A nanobody against an ArnR1-like winged helix protein

The starting design is a 123-residue nanobody that sits with all three CDR loops against a mostly helical surface of its target, an ArnR1-like winged helix-turn-helix domain-containing protein from Candidatus Marsarchaeota group 2.

The target sequence, which may be one domain of the protein, is: MSVKKKRTKLDLYATILEVVRRFDGGARVTKISYGVGMPVDRLRVFLKELEQFGFLVRTTGESRETLYRVTSRGQRYLKTYWQLVGLLEPIDIHD

The starting nanobody is: QVQLVESGGGLVQAGGSLRLSCAASGRPIGFYPVAWFRQAPGKEREFVAAVSGSGYTGYADSVKGRFTISRDNAKNTVFLQMNSLKPEDTAVYYCAAKIGLLGLRRPESYDYWGQGTQVTVSS

A model of the two together, with the target as the first chain:
Amino acid sequence: MSVKKKRTKLDLYATILEVVRRFDGGARVTKISYGVGMPVDRLRVFLKELEQFGFLVRTTGESRETLYRVTSRGQRYLKTYWQLVGLLEPIDIHD
Amino acid sequence: QVQLVESGGGLVQAGGSLRLSCAASGRPIGFYPVAWFRQAPGKEREFVAAVSGSGYTGYADSVKGRFTISRDNAKNTVFLQMNSLKPEDTAVYYCAAKIGLLGLRRPESYDYWGQGTQVTVSS
């Protein structure tokens, strides 16, 4: 997937949480990597940060795989971030 | 890669309704924000509505209360229900998708675009 613009960390957190949220039973890291368009090694850094903020938790799936789920705090982050991006729209400093 | 195809456009009398569909292929769009833009002759593309992967929505003031954006991730499709149509709504309607949420109302922030569907509202 082509990325034309540098993504801010706050926008990247929201993107990761949106992908994880799509999987009701939890998301494996490879599915998150696919949805975000980021290699697993790099993604794990952000997943650790999101766990430290309390936006994600890990659980164990039926096949003993690690699954990530969005917490209530993570869902609140997504709602708040949506409101924030709405306030930033649009910023035109050239035309 | 994501390919987007709009459908549901047509000719309708003022006060009428249309429902536009944006079907995605190549990748599931349930992860991504999707927006509708429209372009009337001689004008720039303008934002109409957007929906996030989580289902949060936003609307241009000119369509608020008349248009509803929704998504059906099982069908990999986003819809725009347009009610109480006015001649001023006449335009080619485009759906677009992007990674990330910043810049939802700016056409230049979107990487994937459909070919557009014509909506014509007559008096």

Numbering is sequential along each chain and follows no antibody scheme. In CDR1, Phe31 lies against the target's Val19, Arg22, Phe23 and Gly35. In CDR2, Ser54 hydrogen-bonds to the target's Glu18 and Arg21, while Tyr56 rests on the helix carrying Trp82. CDR3 also reaches that tryptophan, and its backbone hydrogen-bonds to the target's Asp11 and Glu89. All structures and binding changes here are computed predictions, with nothing measured. Each mutant is made from the best nanobody so far, the parent, and compared with it.

Gly100 to His, in CDR3, is predicted to impair binding. The glycine only grazes the target's Asp11 and Thr15, and the mutant cannot be placed reliably on the target. An imidazole ring may simply not fit where the loop passes this helix.

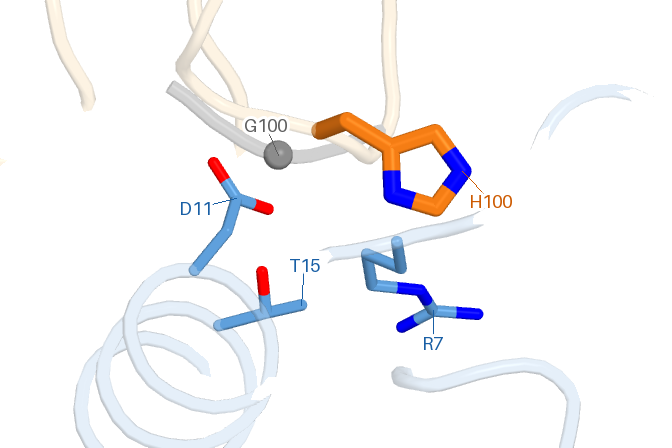
Gly100 to His beside the target's Arg7, Asp11 and Thr15, with the old side chain gray, the new one orange and target residues blue. In every panel, a dashed line is a polar contact in that particular model; the text follows the consensus of the predictions, so the two can differ.

With Tyr56 to Asn, in CDR2, predicted affinity falls sharply. The tyrosine lies across the target's Leu78, Lys79 and Trp82, whereas the mutant has no dependable pose. A short polar amide probably cannot cover this largely nonpolar patch as the ring does.

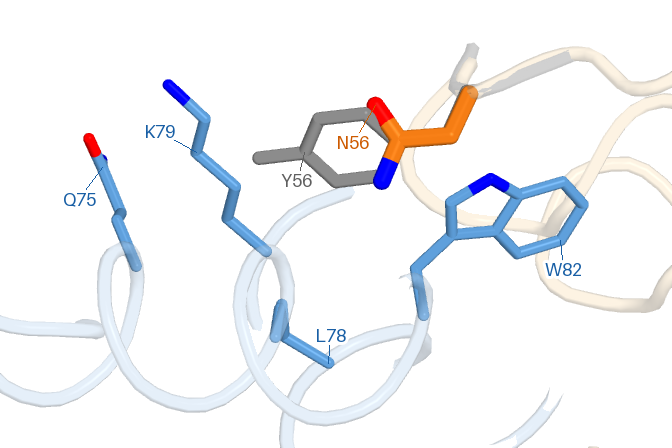
Tyr56 to Asn, laid onto the parent's pose, with the target's Gln75, Leu78, Lys79 and Trp82.

Gly53 to Ile, also in CDR2, is predicted to destabilize the complex severely. The glycine just brushes the target's Glu18. No convincing arrangement emerges for the mutant, but a branched side chain would plausibly hold the loop away from that helix.

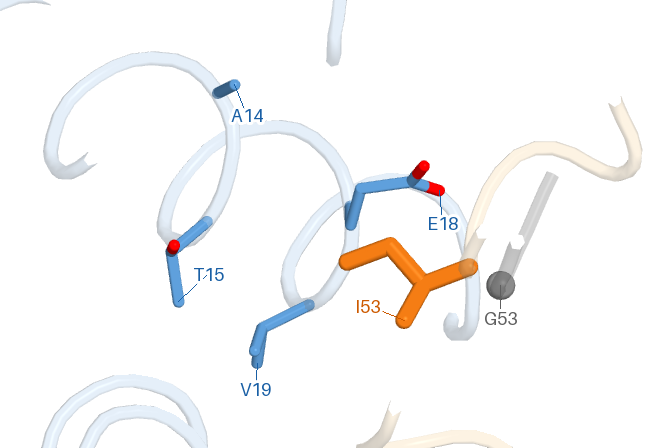
Gly53 to Ile, laid onto the parent's pose, with the target's Ala14, Thr15, Glu18 and Val19.

Changing the neighbouring Ser54 to Asn makes the modelled interaction much weaker. Serine hydrogen-bonds to the target's Glu18 through its backbone, and to Glu18 and Arg21 through its hydroxyl. The mutant's placement is uncertain; asparagine can form hydrogen bonds too, but presumably puts its polar atoms too far out.

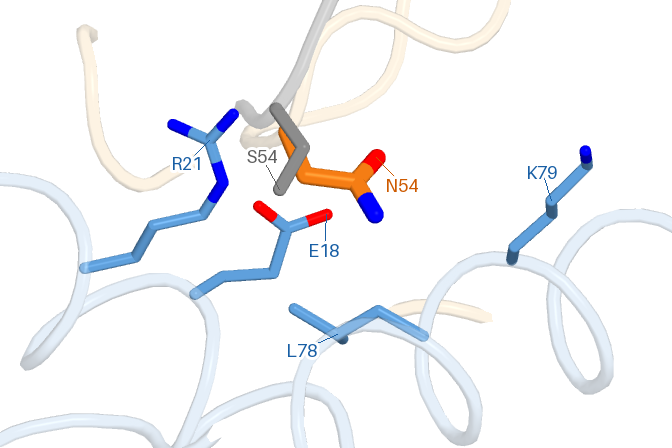
Ser54 to Asn, laid onto the parent's pose, with the target's Glu18, Arg21, Leu78 and Lys79.

Ile99 to Gln, in CDR3, is predicted to improve binding. Isoleucine leans on the target's Met1 and Arg7, while glutamine lies against Thr15 and hydrogen-bonds to the backbone of Gly35 and Val36. The nanobody also gains hydrogen bonds from Arg27 to the target's Gly35 and from the Gly100 backbone to the target's Thr15. Its Tyr32 loses a bond to Gly35, and its Ser54 stops packing against Arg21. An amide that can pair with exposed target backbone seems worth that trade, and this mutant becomes the parent.

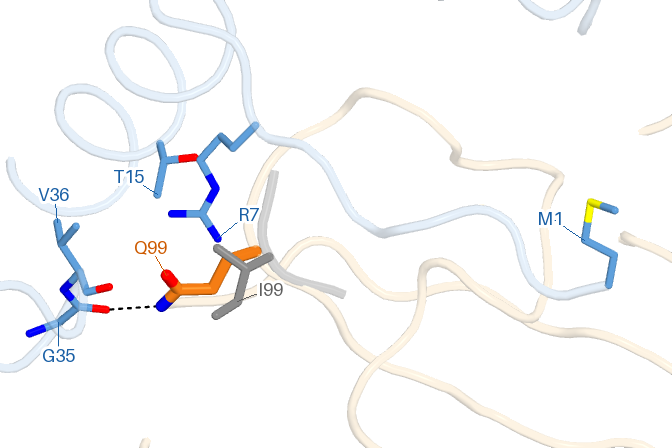
Ile99 to Gln, with the target's Met1, Arg7, Thr15, Gly35 and Val36.

The mutant with Gly53 to Arg is predicted to bind far more weakly. In this parent, the glycine backbone hydrogen-bonds to the target's Glu18 and Arg22. Arginine might in principle pair with the glutamate, yet it yields no reliable complex. Taken with the isoleucine result, that suggests a lack of room.

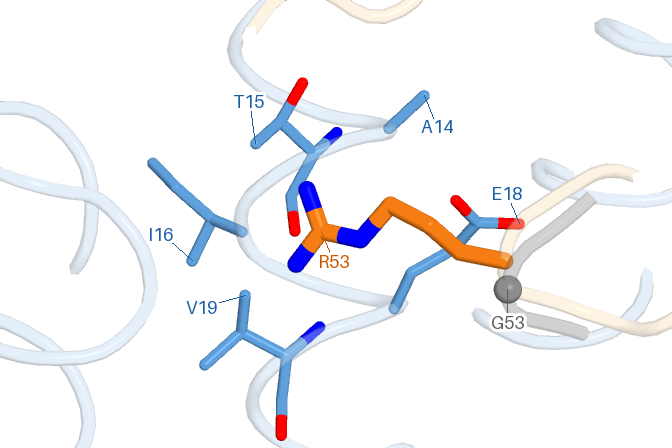
Gly53 to Arg, laid onto the parent's pose, with the target's Ala14, Thr15, Ile16, Glu18 and Val19.

Predicted affinity falls steeply with Gly100 to Ser. The glycine backbone now hydrogen-bonds to the target's Thr15, and the mutant has no well-defined pose. Since a small side chain is disfavoured as well as histidine, the loop may need the close approach or the backbone angles that glycine allows.

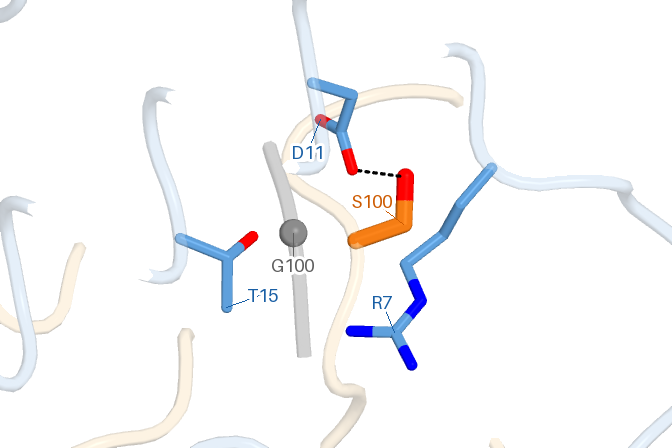
Gly100 to Ser, with the target's Arg7, Asp11 and Thr15.

Phe31 to Tyr, in CDR1, makes the modelled interaction weaker. The ring still meets the target's Val19, Arg22, Phe23 and Gly35, but loses Tyr34. The added hydroxyl may be awkward in this mostly nonpolar site and shift the ring.

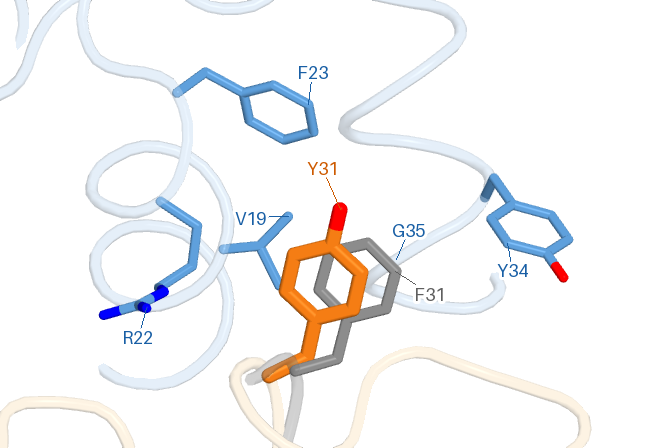
Phe31 to Tyr, with the target's Val19, Arg22, Phe23, Tyr34 and Gly35.

Ser54 to Arg is predicted to impair binding greatly. Where serine links the target's Glu18 and Arg21, arginine gives no trustworthy structure. It is probably too long to reproduce those bonds, and it would bring a positive charge near Arg21.

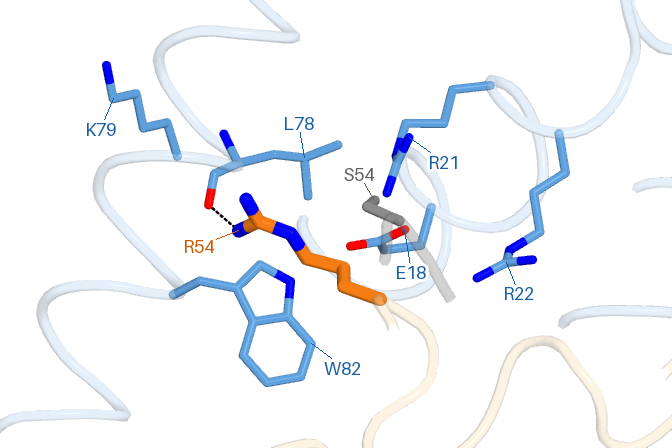
Ser54 to Arg, with the target's Glu18, Arg21, Arg22, Leu78, Lys79 and Trp82.

With Gly30 to Trp, in CDR1, the modelled interaction gets much weaker. Glycine hardly reaches the target's Arg22, and tryptophan does pack against it, but the nanobody's Ser54 loses its hydrogen bond to the target's Arg21. The bulky ring may disturb how CDR2 sits, although these contacts explain the size of the drop only partly.

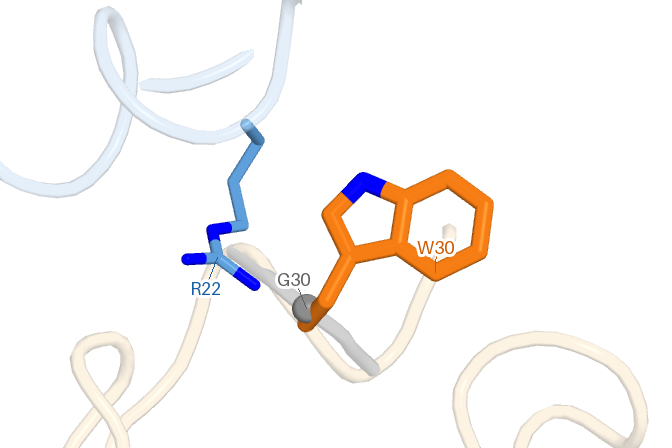
Gly30 to Trp, with the target's Arg22.

Leu101 to Arg, in CDR3, is predicted to destabilize the complex strongly. Leucine nestles against the target's Tyr81 and Trp82 while its backbone bonds to Asp11. The mutant cannot be positioned with confidence, and the likely cost is burying a charge in a hydrophobic site.

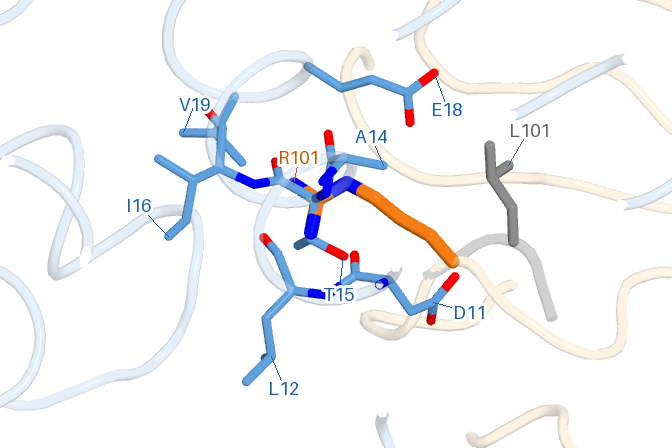
Leu101 to Arg, laid onto the parent's pose, with target residues including Asp11, Ala14, Thr15 and Glu18.

Changing Tyr56 to Arg brings a large fall in predicted affinity. In this parent the ring contacts the target's Leu78, Lys79, Trp82 and Asp95, while the mutant's pose is unresolved. Neither a short polar residue nor a long charged one replaces tyrosine, which points to the aromatic surface as what matters.

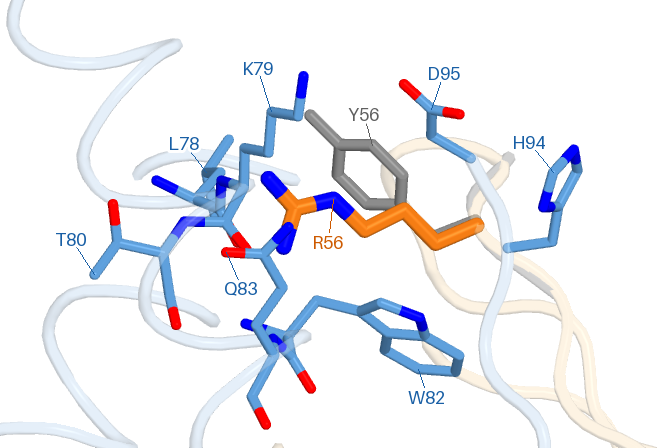
Tyr56 to Arg, laid onto the parent's pose, with target residues including Leu78, Lys79, Trp82 and Asp95.

The mutant with Ser54 to Glu is predicted to bind much more weakly. It has no clear pose, and a carboxylate that might attract the target's Arg21 would also face Glu18. Neutral, positive and negative replacements have all fared badly, so serine's small size and hydroxyl geometry probably count for more than charge.

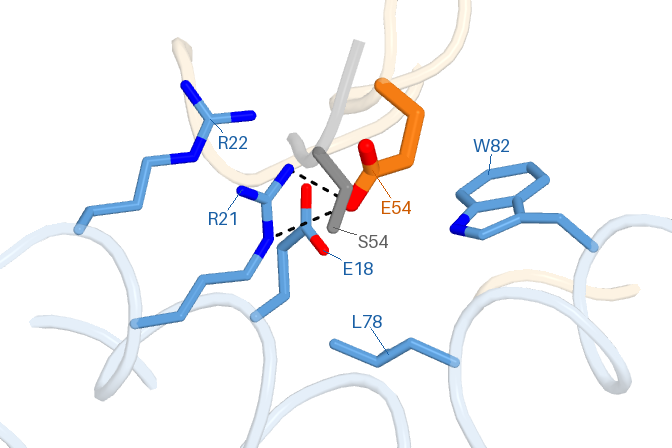
Ser54 to Glu, with the target's Glu18, Arg21, Arg22, Leu78 and Trp82.

Phe31 to Asp is predicted to destabilize the complex. Aspartate forms a salt bridge with the target's Arg22 and still touches Val19 and Gly35, but gives up Phe23 and Tyr34. The nanobody's Pro28 comes against Arg22, while its Arg27 and Gly100 lose their bonds to the target's Gly35 and Thr15, respectively. The charge pair apparently does not repay the lost packing and hydrogen bonds.

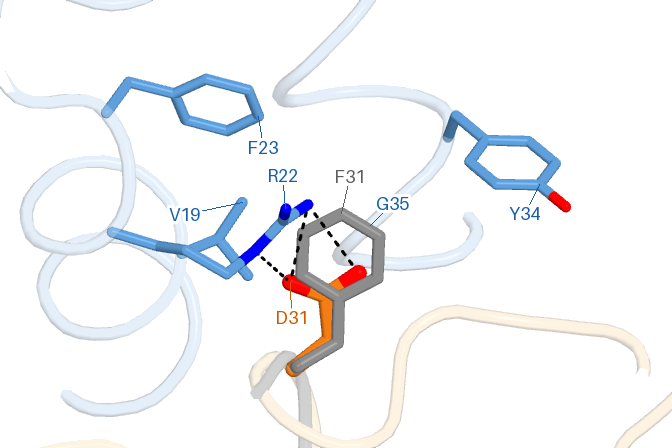
Phe31 to Asp, with the target's Val19, Arg22, Phe23, Tyr34 and Gly35.

With Pro33 to Thr, in CDR1, predicted affinity rises. Proline only skims the target's Glu18, and threonine makes no persistent contact. The nanobody's Leu101 gains packing against the target's Val85, but its Gly53, Ser54 and Gln99 lose hydrogen bonds to the target's Glu18, Arg21 and Val36, respectively. These contacts do not explain the gain; perhaps removing proline lets the loops settle differently. The substitution is carried forward alongside Gln99.

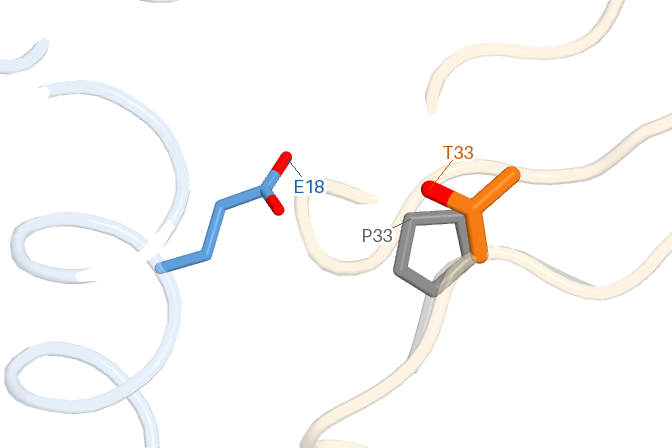
Pro33 to Thr, with the target's Glu18.

Leu101 to Phe makes the modelled interaction stronger. Phenylalanine keeps the backbone bond to the target's Asp11 and the packing against Tyr81, Trp82 and Val85, and extends to Ala14, Glu18 and Leu78. In CDR2, Gly53 gains backbone bonds to the target's Glu18 and Arg22, and Ser54 recovers its bond to Arg21. The larger ring appears to fill a space between the target helices and help seat CDR2. This mutant is the new parent.

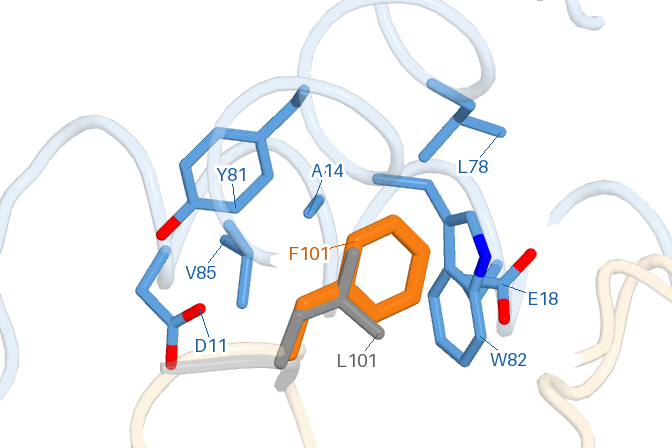
Leu101 to Phe, with the target's Asp11, Ala14, Glu18, Leu78, Tyr81, Trp82 and Val85.

Glu108 to Asp, in CDR3, leaves predicted affinity about the same. Glutamate makes glancing contact with the target's Lys5, and aspartate with Val3. Shortening an acidic side chain at the rim seems to matter little, and the parent is kept.

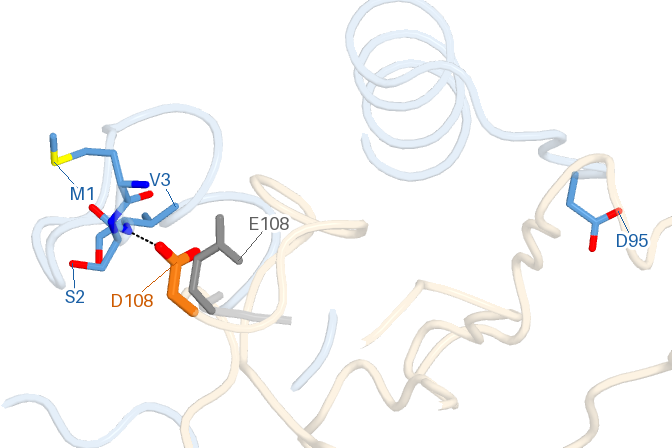
Glu108 to Asp, with the target's Met1, Ser2, Val3 and Asp95.

Phe101 to Ile is predicted to impair binding. Isoleucine holds on to the target's Asp11, Tyr81, Trp82 and Val85, but no longer reaches Ala14, Glu18 or Leu78. The CDR2 hydrogen bonds that came with phenylalanine also disappear, supporting the idea that this site needs size and shape as well as hydrophobicity.

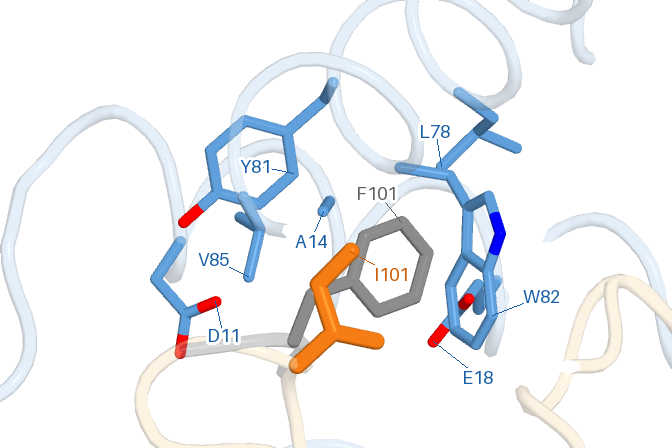
Phe101 to Ile, with the target's Asp11, Ala14, Glu18, Leu78, Tyr81, Trp82 and Val85.

With Gly26 to Gln, in CDR1, the modelled interaction is essentially unchanged. Both residues have only marginal contact with the target's Tyr34, suggesting room for a side chain but little for it to do. The nanobody's Arg105 picks up contact with the target's Ile91 without evident benefit, and the substitution is not kept.

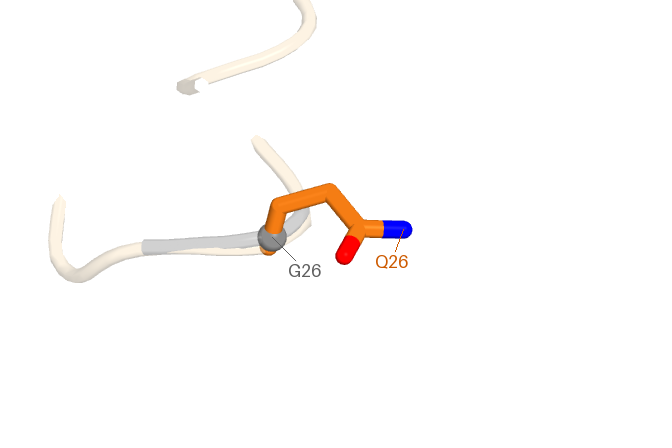
Gly26 to Gln, with no target residue close enough to be drawn.

The best design combines Pro33 to Thr, Ile99 to Gln and Leu101 to Phe. It is predicted to bind far more tightly than the starting nanobody, and its interface is modelled with confidence.

Its sequence is: QVQLVESGGGLVQAGGSLRLSCAASGRPIGFYTVAWFRQAPGKEREFVAAVSGSGYTGYADSVKGRFTISRDNAKNTVFLQMNSLKPEDTAVYYCAAKQGFLGLRRPESYDYWGQGTQVTVSS

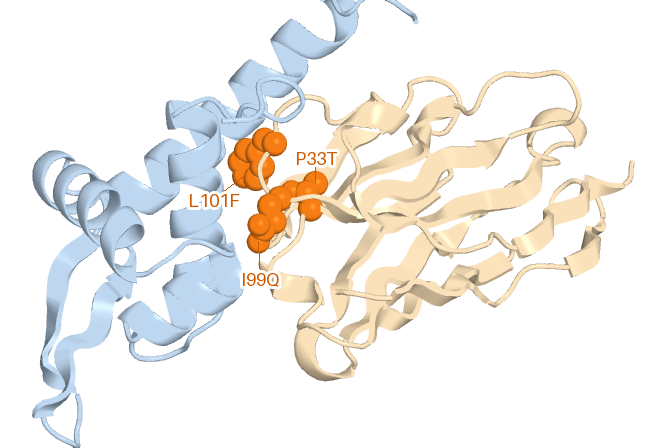
The whole final complex, with the target pale blue, the nanobody pale orange and the side chains that differ from the start as orange spheres.

For this target, the predictions favor aromatic side chains on the nonpolar patches. Phe101 spans the space from the target's Ala14 and Glu18 to its Leu78, Tyr81, Trp82 and Val85, doing better than leucine or isoleucine. Tyr56 covers the target's Leu78, Lys79 and Trp82, and Phe31 suits the patch around its Val19, Phe23 and Tyr34 better than tyrosine or aspartate does.

Around those rings, they favor polar groups of a suitable length: a small hydroxyl at nanobody position 54 for the target's Glu18 and Arg21, and a glutamine at 99 for the backbone at the target's Gly35. The nanobody's own backbone contributes too, with Gly53 and Gly100 bonding to the target helix that carries Thr15 and Glu18, and CDR3 residues 101 to 105 bonding to the target's Asp11 or Glu89. Threonine is preferred to proline at 33, probably for an indirect reason, while the substitutions tried at 26 and 108 make little difference.

What the predictions advise against in the nanobody is adding side chains at Gly53 or Gly100, enlarging Ser54, putting tryptophan's bulk at 30, or trading the packing at 31, 56 and 101 for charged or small polar groups, even where a salt bridge is on offer.